# Editing a minibinder against an Arabidopsis F-box associated protein

Our target was an F-box associated domain-containing protein from Arabidopsis, possibly just one domain of it. The site was a set of strands and their neighbouring loops, including the start of the chain.

Target sequence: MISYLGYDPVEKQYKVLTWFDGFEEYQVLTLGIGEPSWRNIKCCRPHLHYPLYKGICINGVLYYVGTVTGLLKDFMVVCFDVKYENFRFVEEGDAYLRLVGVTQRNEIVLATCYAVPFYLFYYNMERKTIIRLQIQGMEVFP

The starting binder, 80 residues long: SDETLKSFREAVKRLEKSGSQSKTVKVAISLLKALLAADGEEDDDDGDYTFHVEDFKNVDYEKLAKALNALVKSEEKKQQ

Here is the predicted structure of the unmutated complex.
Amino acid sequence: MISYLGYDPVEKQYKVLTWFDGFEEYQVLTLGIGEPSWRNIKCCRPHLHYPLYKGICINGVLYYVGTVTGLLKDFMVVCFDVKYENFRFVEEGDAYLRLVGVTQRNEIVLATCYAVPFYLFYYNMERKTIIRLQIQGMEVFP
Amino acid sequence: SDETLKSFREAVKRLEKSGSQSKTVKVAISLLKALLAADGEEDDDDGDYTFHVEDFKNVDYEKLAKALNALVKSEEKKQQ
Repeated sequence: MISYLGYDPVEKQYKVLTWFDGFEEYQVLTLGIGEPSWRNIKCCRPHLHYPLYKGICINGVLYYVGTVTGLLKDFMVVCFDVKYENFRFVEEGDAYLRLVGVTQRNEIVLATCYAVPFYLFYYNMERKTIIRLQIQGMEVFP
Repeated sequence: SDETLKSFREAVKRLEKSGSQSKTVKVAISLLKALLAADGEEDDDDGDYTFHVEDFKNVDYEKLAKALNALVKSEEKKQQ
């Protein structure tokens, strides 16, 4: 089972979001001073996870890459609000995307895989905007 | 810190000694092992729950250790 560690900076609690194969339900565990508690939550947009793609938690939002069909061409960025335990999605069409990292300006960097032309996507977490840059001269398929 | 890492190692030992098969304990063990692996200990590819160790670089280990120690104490009380 694929799991993510999130932090709610308002209630100052760590939570574990875990995904079960079958994509109907997610489970959230709250870690805190009291008894640990589990909740089943539903996502309005079912999606699958790849074990090789990492997530990152920034300012109470857990970001990761998901896919609808399990095919390598329908990736989306999933944004999980740790406090309210709800999901939001950022799509970039049928590009194969991999989360590469985070810039010093707190922008999430995504890169295309197995495609020409190669793109980098910069998602600004504060403005909730995305910018696409094409990488010139890349003609080798991974 | 070294004291926080020692706390994680002790928490793993206490949870494993309990023999509990609960989902809460399994997740806690997997998380603790992943935190130890992120600091250059053993690999964490063992267990039911998979965490990506690179995601722990922004984690406040002291706050997380407090939460996990509370979980250990709660689990130990269930056995008394």

Every structure and binding outcome here was computed, and none was measured.

At the outset, the binder's helix 2 lay against target V16, L29 and W38, and a loop paired with the backbone of target M1 and S3. Helix 3 sat by target L5, K54 and G55, while helix 4 reached from target Y14 to P36.

## V27L and D48P

The first mutant, V27L with D48P, was a better predicted binder. In helix 2, leucine met target V16, L29 and W38 as valine had, perhaps filling that hydrophobic patch more fully. Proline kept the backbone hydrogen bond to target M1 and may have stiffened the loop. Either could have helped, and both were carried forward.

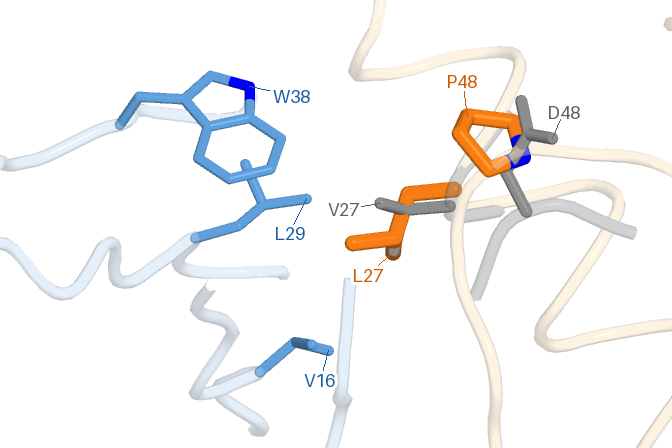
V27L and D48P with target V16, L29 and W38, showing old side chains in gray, new ones in orange and target residues in blue. Here and below, any dashes link polar atoms that lie close in one sampled model; the text counts only contacts that most of the models share.

## D55N and F56Y

D55N with F56Y came out behind the best design so far in the prediction. In helix 3, asparagine lost aspartate's hydrogen bond to the target G55 backbone. Tyrosine stayed against target L5 and added a bond to its backbone, which apparently did not compensate.

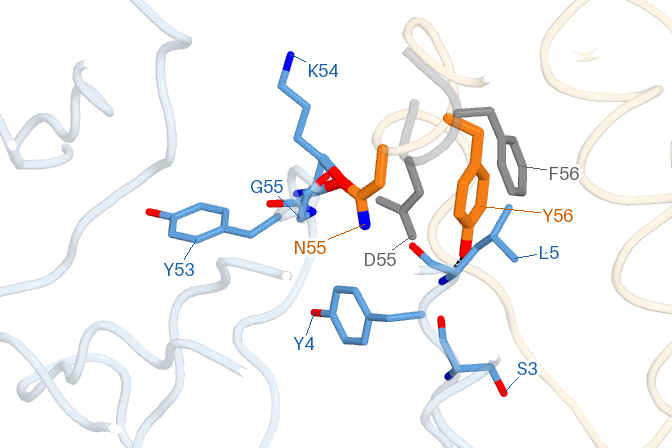
D55N and F56Y with target S3 to L5 and Y53 to G55.

## Y49W and L68I

Y49W with L68I was predicted to be severely damaging. The loop's tryptophan retained target M1, T18 and W38 and added S3, while position 68 in helix 4 lost its light touch on target L31. Contacts elsewhere disappeared too, suggesting that the altered shapes disturbed the wider fit.

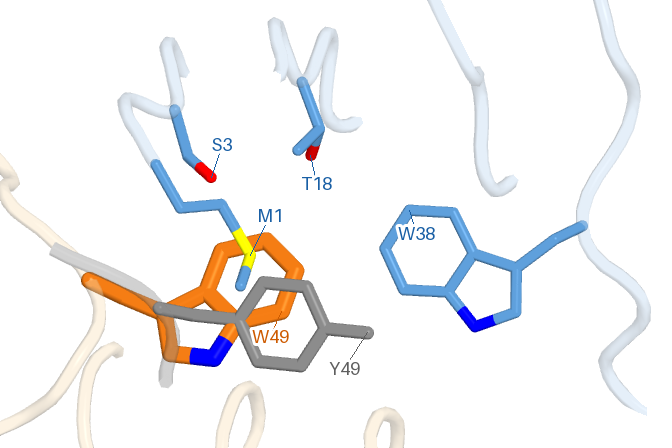
Y49W with target M1, S3, T18 and W38.

## D55K and A70I

D55K with A70I was expected to reduce affinity greatly. Lysine gave up the bond to target G55, possibly because target K54 repelled its positive charge, and binder E54 lost contact with that same lysine. In helix 4, isoleucine gained only a brush with target G32 and G34.

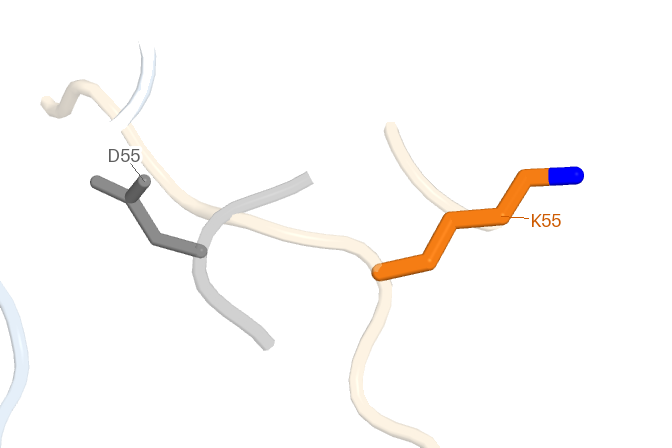
D55K, with the old binder laid onto the new pose and no target residue near enough to draw.

## Y49F and F51Y

Y49F with F51Y made a far poorer predicted binder. In the loop, position 49 traded its partners for target S3, while position 51 left target S3 and V16 and merely grazed C57. The binder shifted and lost its backbone pairing with target M1. Perhaps the added hydroxyl fitted badly beside the nonpolar valine.

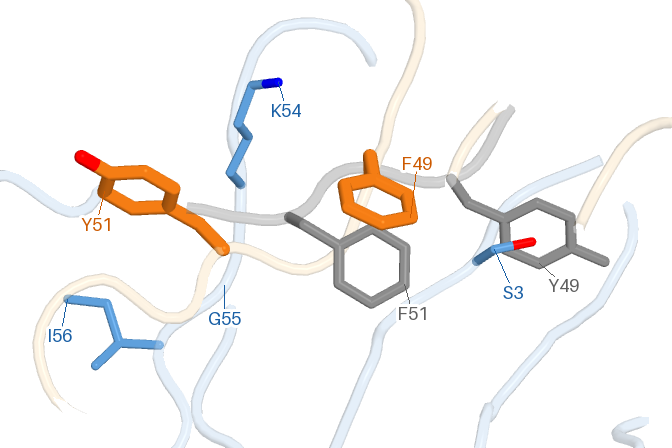
Y49F and F51Y with target S3, K54, G55 and I56, the old binder laid onto the new pose.

## K57R and L68Y

K57R with L68Y came out far behind in the prediction. Previously, K57 in helix 3 had no consistent partner and L68 only skimmed target L31. The mutant could not be placed reliably, so there were no new contacts to explain the loss.

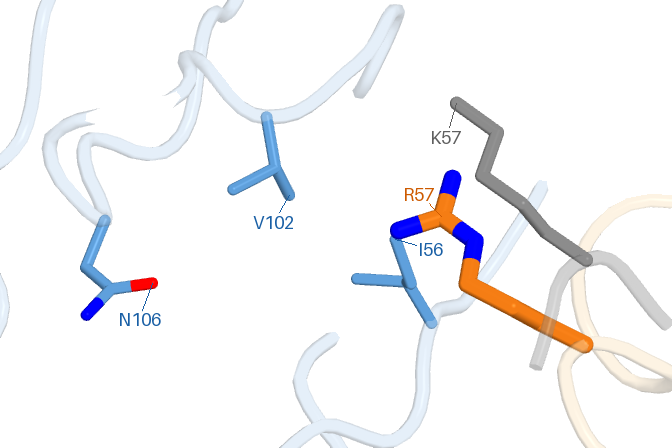
K57R with target I56, V102 and N106.

## A11L and D55Q

A11L with D55Q was expected to enhance affinity. Position 11 in helix 1 had no steady partner before or after. Glutamine exchanged the bond to target G55 for hydrogen bonds to the backbone of target S3 and L5. Its neutral amide reaches farther than asparagine's, a plausible advantage, although the edits were never separated. Both joined the best design so far.

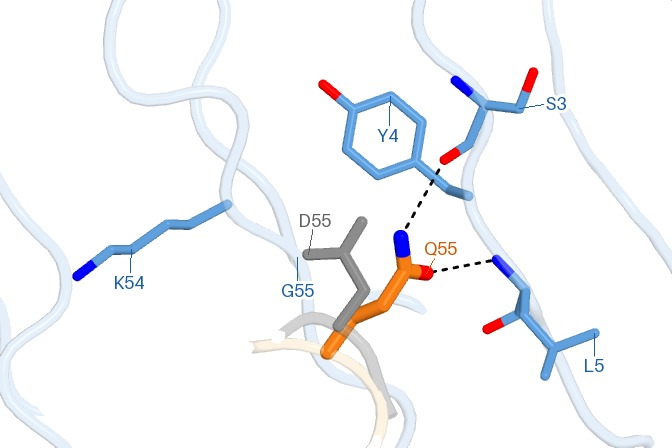
D55Q with target S3, Y4, L5, K54 and G55.

## E54D and K63S

E54D with K63S was predicted to be tolerated, without a gain to carry forward. The shorter acid in helix 3 still rested against target K54. In helix 4, serine preserved lysine's contact with target Y14 and added a hydrogen bond, to no evident benefit.

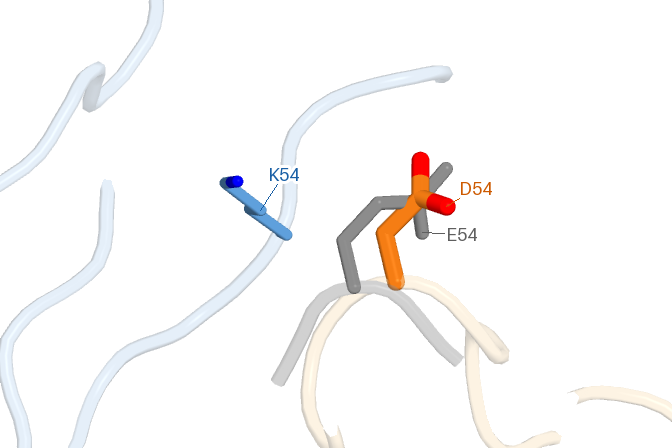
E54D beside target K54.

## D2N and Y49F

With D2N and Y49F, predicted binding was about the same. Position 2 in helix 1 stayed outside the interface, and phenylalanine covered target M1, T18 and W38 as tyrosine had. That hydroxyl seemed dispensable, which cast suspicion on F51Y in the earlier pairing.

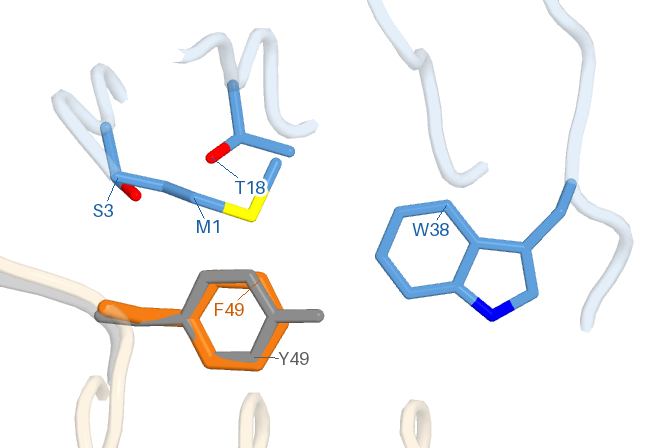
Y49F with target M1, S3, T18 and W38.

## E54D and E62D

E54D with E62D came out level in the prediction. Both edits shortened a side chain while preserving its charge. Position 54 remained against target K54, and position 62 in helix 4 had no regular partner in either form.

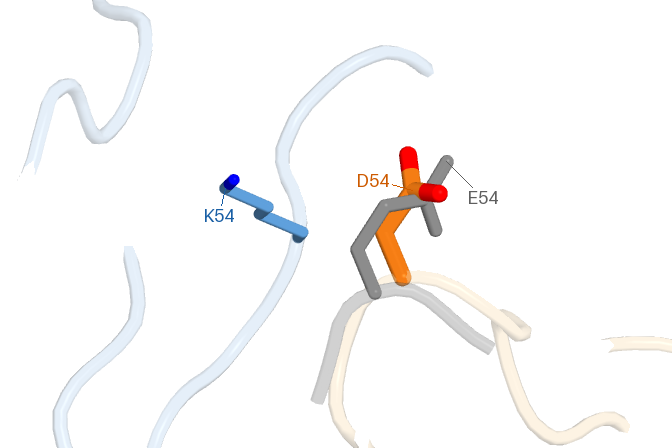
E54D next to target K54.

## A70S and S74R

A70S with S74R left expected affinity essentially unchanged. These helix 4 positions had only grazed the target. Now serine hydrogen-bonded to the target I33 backbone, while arginine bonded to the backbone of target I33 and G34 and formed a salt bridge with target E35. Competition from water may have cancelled the benefit.

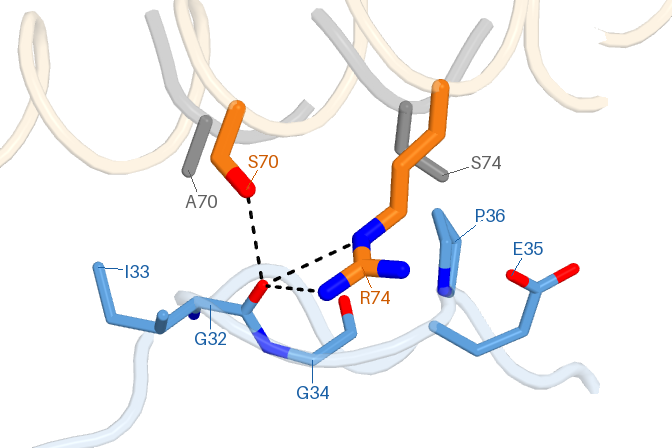
A70S and S74R with target G32 through P36.

## L27G and L31G

With L27G and L31G, predicted binding was much weaker. Binder L27 had nestled against target V16, L29 and W38, while binder L31 lightly touched target L5 and L31. Without those side chains, no dependable arrangement emerged. Glycine probably both emptied the hydrophobic patch and loosened helix 2.

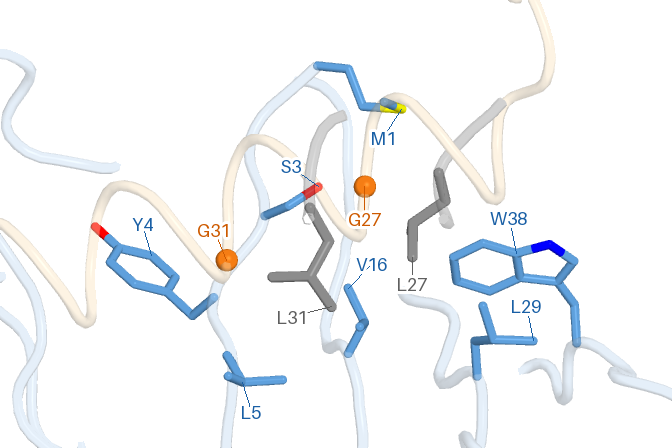
L27G and L31G with target residues including L5, V16, L29 and W38.

## E54D and D60E

E54D with D60E was predicted to be neutral. Contact with target K54 survived again. Loop position 60 bonded to target Y14 through its own backbone, so a longer side chain presumably mattered little.

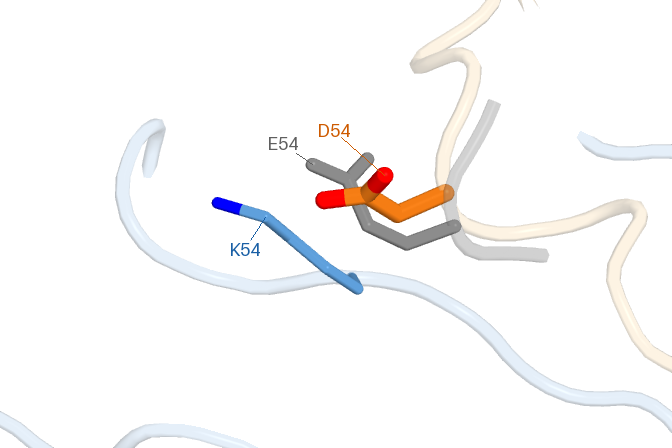
E54D alongside target K54.

## Y49F and S74I

Y49F with S74I gave a comparable predicted binder. The ring again held target M1, T18 and W38. Isoleucine lay against target G34, E35 and P36 more fully than serine had, but extra contact along this loop again seemed to count for little.

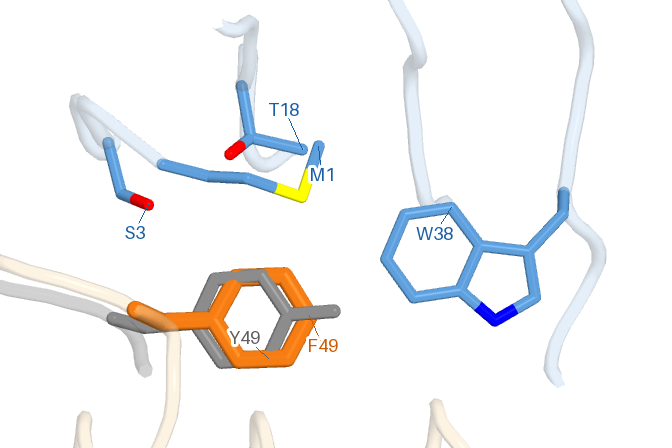
Y49F among target M1, S3, T18 and W38.

## A28G and A70E

A28G with A70E was predicted to be tolerated, leaving the best design so far in place. Position 28 in helix 2 had no lasting target contact either way, and glutamate lost only alanine's faint touch on target G32.

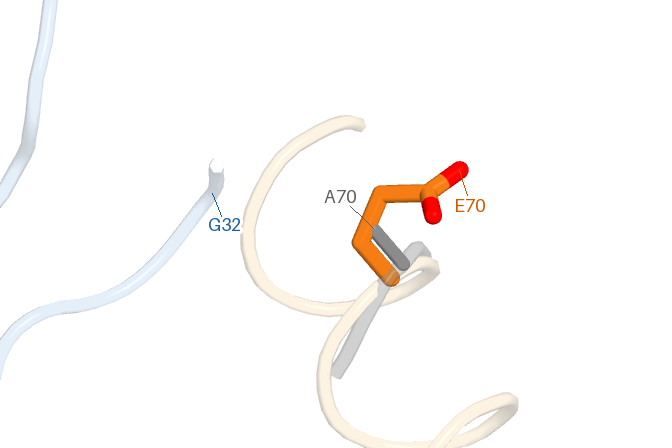
A70E with target G32.

## F51Q and E54D

F51Q with E54D was predicted to be highly damaging. Glutamine bonded to the target S3 backbone but gave up phenylalanine's packing against target S3 and V16. The binder shifted, and position 54 left target K54, only brushing I56. Since E54D had repeatedly been tolerated, losing the hydrophobic ring was the likely cause.

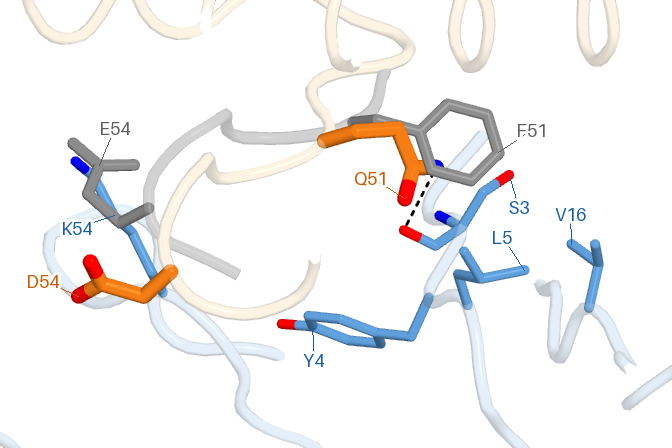
F51Q and E54D with target S3, Y4, L5, V16 and K54.

## K23R and E75R

K23R with E75R made little difference to predicted binding. In helix 2, arginine reproduced lysine's hydrogen bond to target Q27 and its contact with target W38, as another long, positive side chain might. Position 75 in helix 4 lost only a glancing contact with target P36.

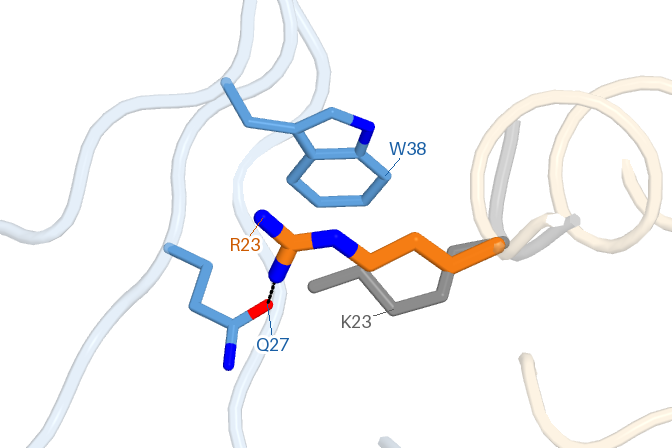
K23R with target Q27 and W38.

## Y49F and L68R

Y49F with L68R fell far behind in the prediction. Position 49 had covered target M1, T18 and W38, and L68 had skimmed target L31, but this mutant found no trustworthy placement. Y49F had been tolerated twice, which pointed to L68R. So slight a contact explained little, and leucine may instead have supported the binder's own fold.

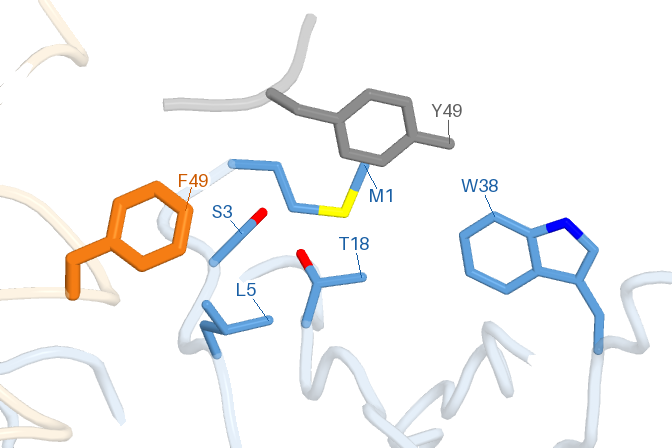
Y49F with target M1, S3, L5, T18 and W38, the mutant laid onto the earlier design's pose.

## The final design: A11L, V27L, D48P and D55Q

The best design overall came from adding A11L and D55Q to V27L and D48P. It was a far better predicted binder than the start, with a confidently modelled interface.

Final sequence: SDETLKSFRELVKRLEKSGSQSKTVKLAISLLKALLAADGEEDDDDGPYTFHVEQFKNVDYEKLAKALNALVKSEEKKQQ

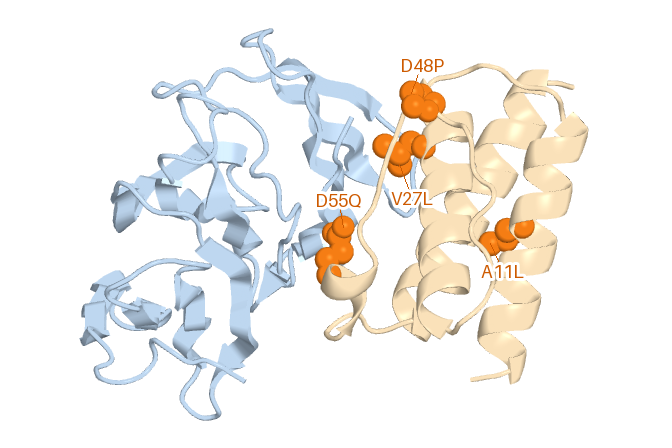
The final complex, with the target pale blue, the binder pale orange and side chains that differ from the start as orange spheres.

So what did this target want? The predictions favored hydrophobic cover for its strands: leucine at binder position 27 against target V16, L29 and W38, tyrosine or phenylalanine at 49, and phenylalanine at 51. Binder F56 and V59 covered target L5, and binder L64 met target Y14.

They also favored hydrogen bonds to the backbone at the start of the target, made by the main chain of binder P48 and T50 and by glutamine at 55. Either acid served at binder position 54, and lysine or arginine at 23. Extra contacts from 70 and 74 brought no predicted gain.

The edits to avoid, though each was seen only in a pair, were glycine at 27 and 31, tryptophan at 49, tyrosine or glutamine at 51, asparagine or lysine at 55, and tyrosine at 56. The predictions also favored keeping binder L68, since every mutant that replaced it came out far behind.